# A minibinder at the strand edges of a Flavobacteriales protein

The target is an endonuclease/exonuclease/phosphatase domain-containing protein from Flavobacteriales: MKILSWNVERLKTQQKEKSNFIKDLINAENPDIIYLTETNLNLDFGDEYFSLHSTALSNFHDNQDYTNQENRTSIFSKYPFIQIFQTYDHHTAICGKISTEFGDLYLYGSIIRSFGGKDIYFENDLKNQKDDLMKLSGTICYSGDFNISFSGFKYPSKKVIEETNQFFKTMEMKILTEENENCAIHIVLNKNFIEGKKTSTRMIEIPGKISDHNAVISEIMENLEPTTY

The starting design is a 79-residue minibinder: DDTIIQGNRTFRLTVQNKDDKPYLTVTDKKTGESITVDLDKVEKDGNIAKVDFDMSDGTTVQVEYNTDTNAYIRIQRVR

This is the structural model for those sequences.
Amino acid sequence: MKILSWNVERLKTQQKEKSNFIKDLINAENPDIIYLTETNLNLDFGDEYFSLHSTALSNFHDNQDYTNQENRTSIFSKYPFIQIFQTYDHHTAICGKISTEFGDLYLYGSIIRSFGGKDIYFENDLKNQKDDLMKLSGTICYSGDFNISFSGFKYPSKKVIEETNQFFKTMEMKILTEENENCAIHIVLNKNFIEGKKTSTRMIEIPGKISDHNAVISEIMENLEPTTY
Amino acid sequence: DDTIIQGNRTFRLTVQNKDDKPYLTVTDKKTGESITVDLDKVEKDGNIAKVDFDMSDGTTVQVEYNTDTNAYIRIQRVR
């Protein structure tokens, strides 16, 4: 199973070169699950993906100007969604359940907003996303732009990082992307989904003219050799 | 008010609860055409709503939607 997560940096309808780059990257990587943040409802990846989207932002939303069809979070999945759940804010976070060869999986996609420092949007998103995750009664993949870096230049604060790590420990979740330096894009997965499996994580370097954010990929694979008796 | 946006390459499906009344909208992504129906007025087989959308080009888009799971089962153009 291959999971890709990427903040595509405020994708607009007119940005054809950027849209084509995104489509080419997705076609080359062929992921099973895609989390995009700061995206656009007009973006799609063909008929083999089912999609779930946050609501389009108004032209003026949360004291920011947006263009037509911009949305904060989208999930694309080769697995059909078997159930969709409401979140605390349908403009910011989305949740759908899929059935995979490794078991059922809740896909929770979001952005934790930051306009600098410790702001009310960051605090509200982090708190409410934790509350949403605690209501789910199964295996979770939590991904998107966290605006939190766990390695290299760590931000926003030691306190936020420690509290977030403690929350994931309580939820029995692992940050697959934790060792990615200076990275706010993360893939967080319940330990029971990856137990006895092989995992790998990498960053995809993105040209600065396309996005200021790199894409991240995590793979979960069967561990075939250790069970050969 | 709750909003759910789903889709595939060709169609966008939006379900919106407004004043406790559910609306179902299909959008053709190629043409931008959108048609909305009152989901309470749609015939259902248990939890399954089957809706025909008569598009301006004379084609019909059929939607099968599960009202319990909030997931669509099928979106398909029929001619």

The site consists of target strands and neighbouring loops. In the binder's first strand, I5 and G7 form backbone hydrogen bonds with target H53 and S51, while I4 and Q6 rest against target I84. Binder loops reach target D44, F50 and Q83. All structures and binding effects here are inferred by computation, not measured.

## 1. Q to A at position 6

This mutation is predicted to compromise affinity severely. Binder Q6 lies against target I84, and with alanine no reliable binding arrangement emerges. A methyl group may be too short to maintain that packing.

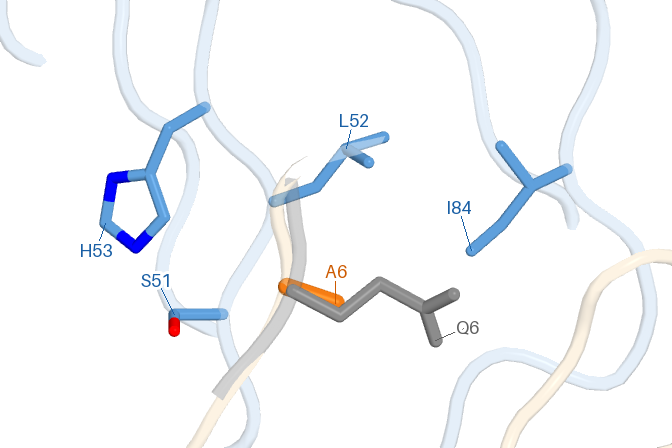
Q to A at position 6, old side chain gray and new orange, with target S51, L52, H53 and I84 in blue. Dashes in these pictures mark polar contacts in a single prediction; some don't hold up in repeat predictions, and the text doesn't count them.

## 2. Q to L at position 6

Leucine yields a binder expected to grip far less firmly than the running best. Although a hydrocarbon might suit target I84, the complex becomes uncertain, suggesting that glutamine's shape or polar tip matters.

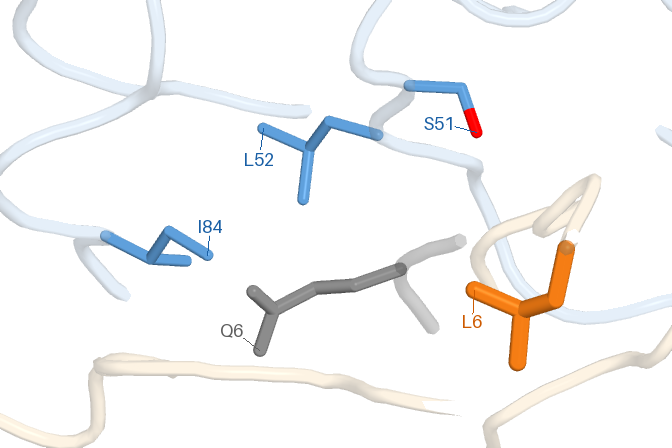
Q to L at position 6, overlaid on the earlier pose, with target S51, L52 and I84.

## 3. D to T at position 2

The modelled variant is a much stronger binder and becomes the running best. Threonine keeps the first strand's packing against target Q86 and adds a hydrogen bond to it, which may explain the gain. Elsewhere, binder A71 gains contact with target I82, while binder R9, R12 and Y72 give up some contacts.

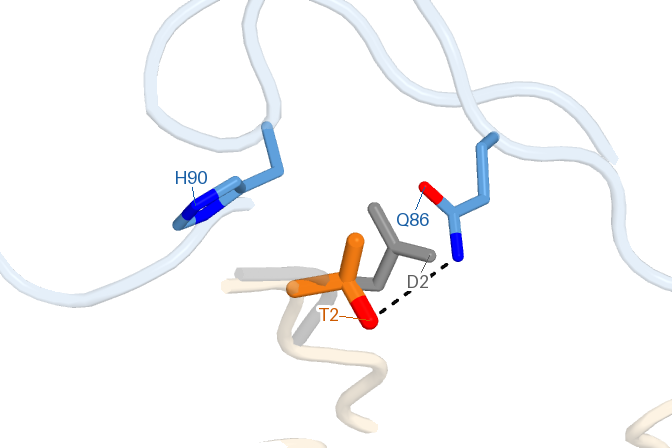
D to T at position 2, with target Q86 and H90.

## 4. T to V at position 3

Predicted binding trails far behind that of the running best. Binder T3 leans on target H90, whereas the valine variant cannot be placed reliably. The contacts do not explain why exchanging a hydroxyl for a methyl costs so much.

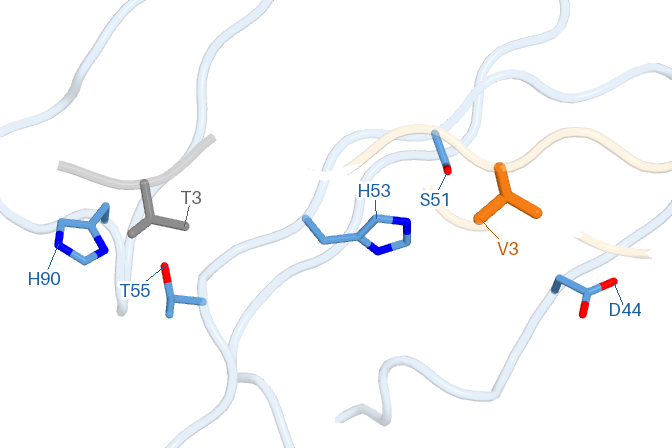
T to V at position 3, overlaid on the earlier pose, with target H53, T55 and H90.

## 5. R to K at position 9, R to Q at position 12

Together these mutations help predicted binding, and both are carried forward. In the binder's loop, K9 preserves the salt bridge to target D47 and adds packing against target D44. On the second strand, Q12 loses arginine's hydrogen bond to the target L41 backbone. Neither mutation can be credited alone.

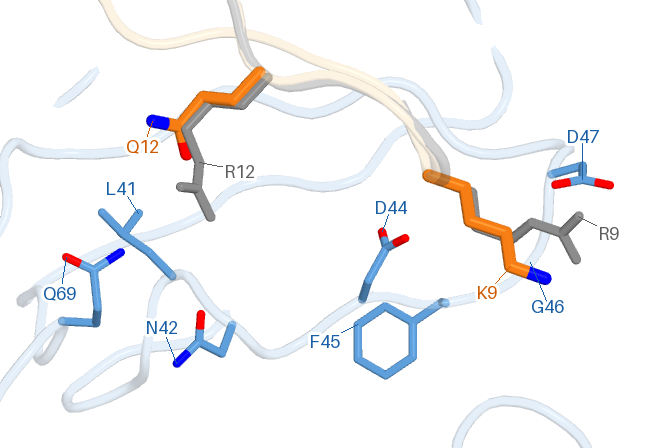
R to K at position 9 and R to Q at position 12, with target L41, D44, G46 and D47.

## 6. Q to L at position 12

With leucine present, the binder's hold is expected to stay about the same, so Q12 remains. Both side chains only graze target L41, with leucine also brushing target H53. Binder K9 loses its packing against target D47, and binder K29 its salt bridge to target D44, at no evident net cost.

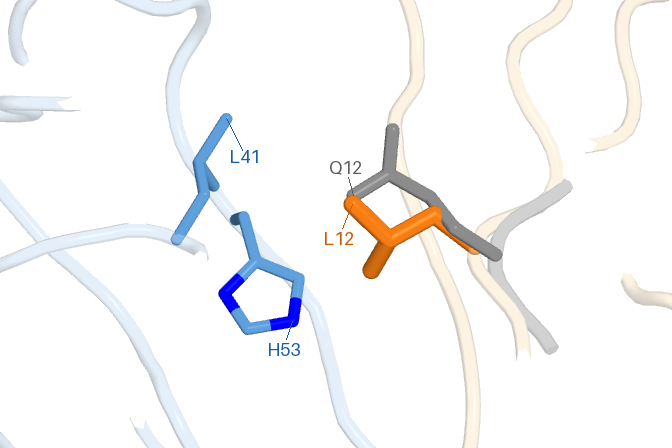
Q to L at position 12, with target L41 and H53.

## 7. I to T at position 5

The mutation sharply reduces computed affinity. Binder I5 pairs with the backbone of target H53 and packs against target H53 and T55; threonine leaves no dependable pose. Its smaller, more polar side chain may support the strand pairing poorly.

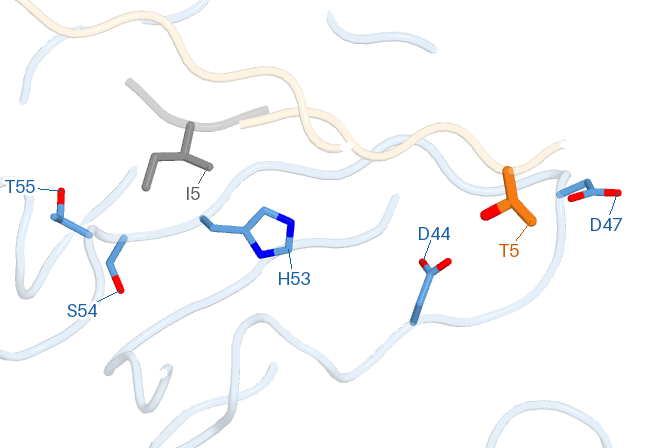
I to T at position 5, overlaid on the earlier pose, with target H53, S54 and T55.

## 8. I to A at position 4, Q to I at position 6

This pair yields a binder predicted to grip far less firmly. Both original residues touch target I84, and binder I4 also meets target Q86. The variant has no clear placement, perhaps because that shared packing is disturbed, though either mutation could be responsible.

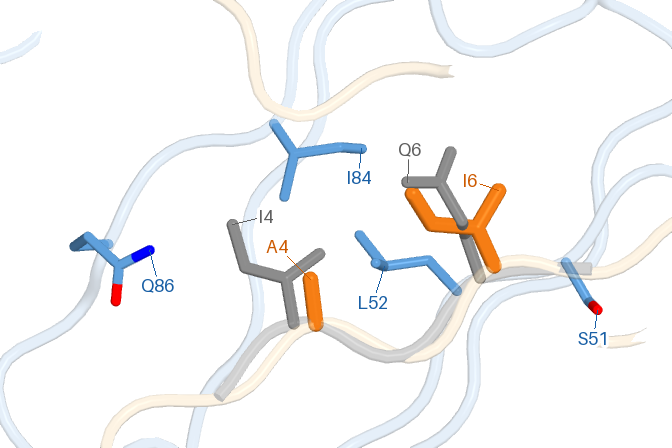
I to A at position 4 and Q to I at position 6, with target L52, I84 and Q86.

## 9. Q to R at position 6, Q to N at position 12

In the modelled complex, this variant is a much weaker binder, and its position is uncertain. Binder Q12 only skims target L41, so placing a charge beside hydrophobic target I84 at binder position 6 seems the likelier cause, although the step does not isolate it.

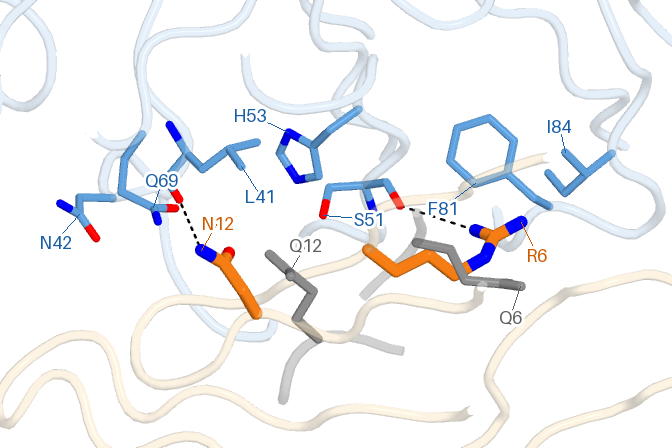
Q to R at position 6 and Q to N at position 12, with target L41, S51 and I84.

## 10. I to Y at position 4

Computed binding resembles that of the running best, which keeps I4. Tyrosine still lies against target I84 but no longer against target Q86, and binder N70 loses its packing with target I84. The position apparently has room for a ring.

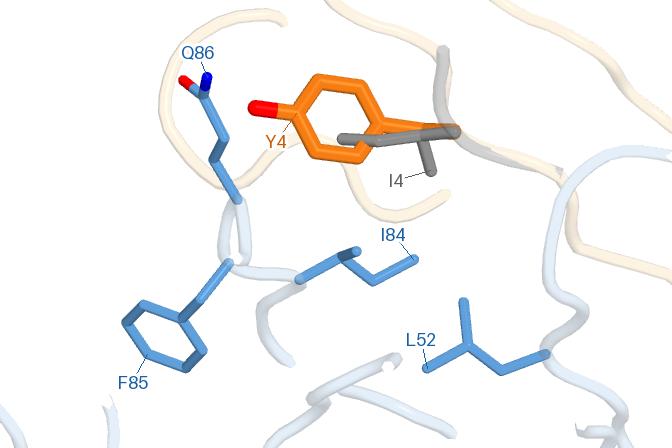
I to Y at position 4, with target L52, I84, F85 and Q86.

## 11. Q to A at position 6, K to R at position 29

These mutations badly hurt predicted binding. Binder A6 only brushes target I84. In a binder loop, R29 trades the salt bridge with target D44 for hydrogen bonds to the target backbone at L41 and N42. Alanine alone is damaging in step 1, so arginine's share is unclear.

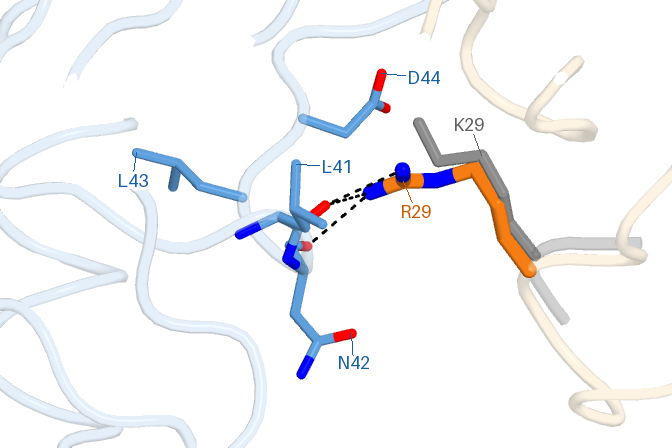
K to R at position 29, with target L41, N42 and D44.

## 12. A to G at position 71

With glycine in this loop, the binder's hold is expected to loosen greatly. Alanine's packing against target I82 gives way to a glancing contact with target I84, and binder K29 loses its salt bridge. Removing the methyl probably costs both hydrophobic contact and loop rigidity.

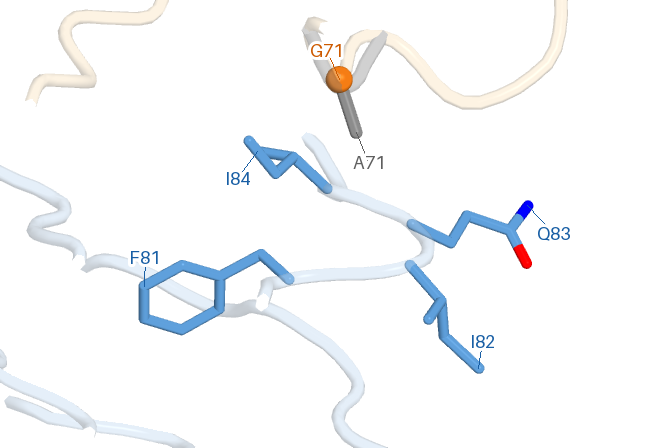
A to G at position 71, with target F81, I82, Q83 and I84.

## 13. T to S at position 2, Q to W at position 6

The double mutation greatly compromises predicted affinity. Binder T2 and Q6 rest on target Q86 and I84 respectively, but the variant finds no convincing fit. Tryptophan may be too bulky, or threonine's methyl may be missed.

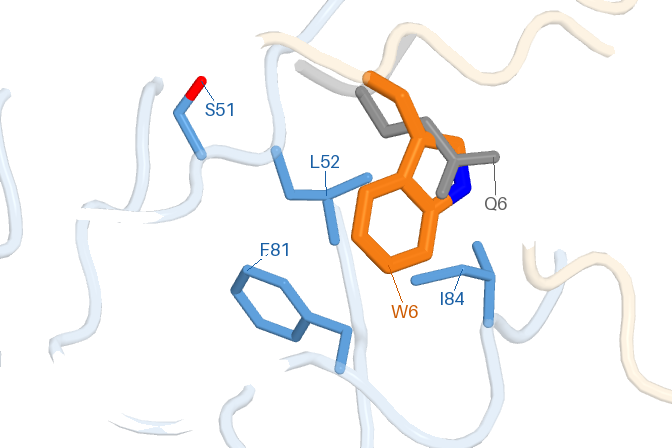
Q to W at position 6, with target S51, L52, F81 and I84.

## 14. T to V at position 3, K to S at position 9

This pair yields a binder computed to grip more firmly, and it becomes the running best. Binder V3 packs against target H90, as threonine does. Binder S9 replaces the salt bridge to target D47 with a hydrogen bond and stops packing against target D44. Since valine alone fares badly in step 4, its effect seems to depend on the surrounding sequence; serine is not tested separately.

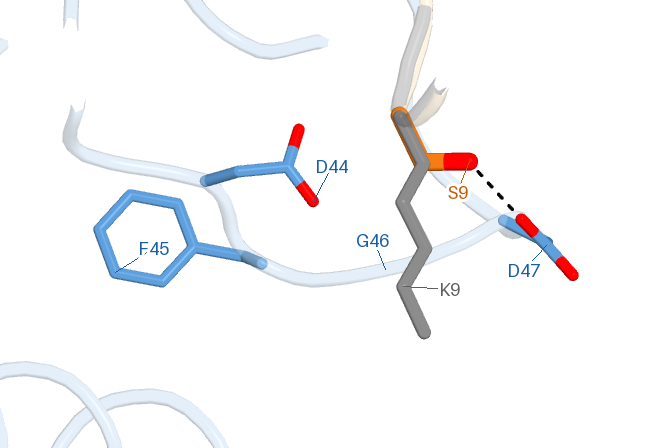
K to S at position 9, with target D44, G46 and D47.

## 15. V to T at position 3, Y to L at position 72

Predicted binding trails that of the running best. The restored threonine still meets target H90, while binder L72 loses tyrosine's faint contact with target F50, and binder A71 stops packing against target I84. Either mutation could account for the decline.

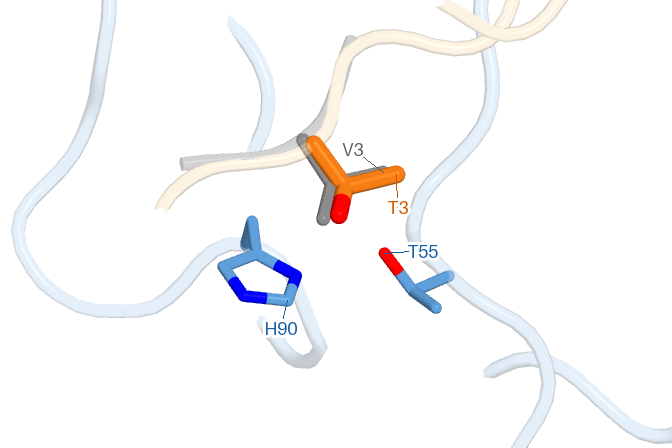
V to T at position 3, with target T55 and H90.

## 16. N to T at position 8, A to M at position 71

These loop mutations hurt modelled binding severely. Binder position 8 makes only light contact either way. Methionine spreads across target F81 through I84, but binder Q6 and N70 lose their packing against target I84. Its bulk may displace these neighbours, though threonine could also contribute.

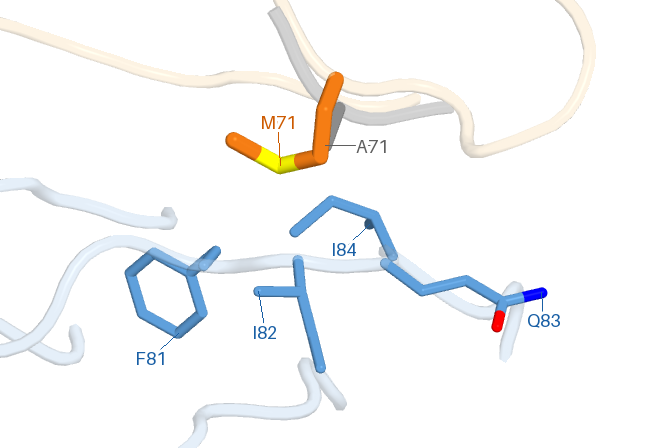
A to M at position 71, with target F81, I82, Q83 and I84.

## 17. T to Y at position 2, D to G at position 20

With both present, the binder's hold is expected to change little, and neither is kept. Tyrosine lies against target Q86 as threonine does, while binder loop position 20 has no lasting target contact in either form.

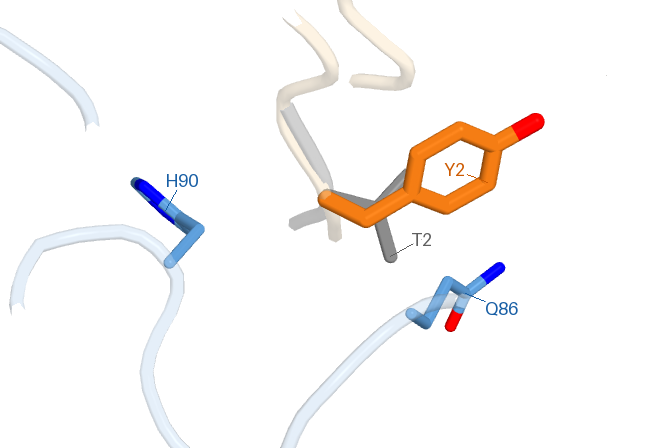
T to Y at position 2, with target Q86 and H90.

## What this target wants from a binder

The overall best design comes from step 14: DTVIIQGNSTFQLTVQNKDDKPYLTVTDKKTGESITVDLDKVEKDGNIAKVDFDMSDGTTVQVEYNTDTNAYIRIQRVR

It carries T2, V3, S9 and Q12, and is predicted to bind far better than the starting design, with a confidently modelled interface.

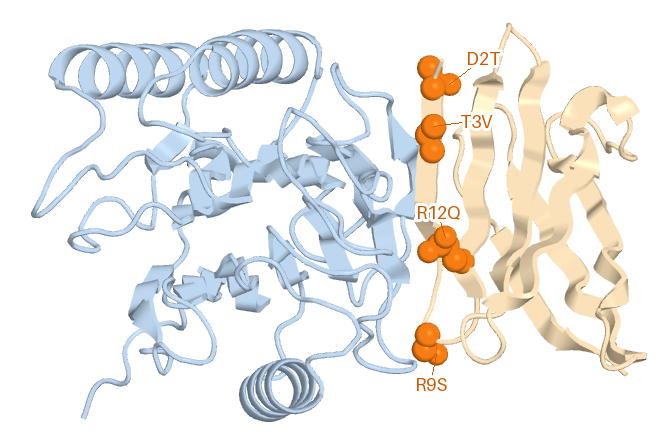
The final complex, target pale blue and binder pale orange, with side chains that differ from the start as orange spheres.

The predictions favor a binder strand paired through I5 and G7 with target H53 and S51. Along it, they favor isoleucine at position 5, glutamine at 6, and isoleucine or tyrosine at 4, with positions 4 and 6 covering target I84. Binder position 2 does better with neutral threonine than aspartate beside target Q86. Binder V3 against target H90 is favored in company with binder S9, which hydrogen-bonds to target D47.

Binder T69, N70 and A71 hold target I82 through I84, with alanine the preferred size at binder position 71. Binder K29 pairs with target D44, though that bridge appears dispensable, and binder position 12 accepts glutamine or leucine.

The predictions argue against replacing binder Q6, putting threonine at position 5 or glycine at 71 and, less certainly, adding bulk at 71.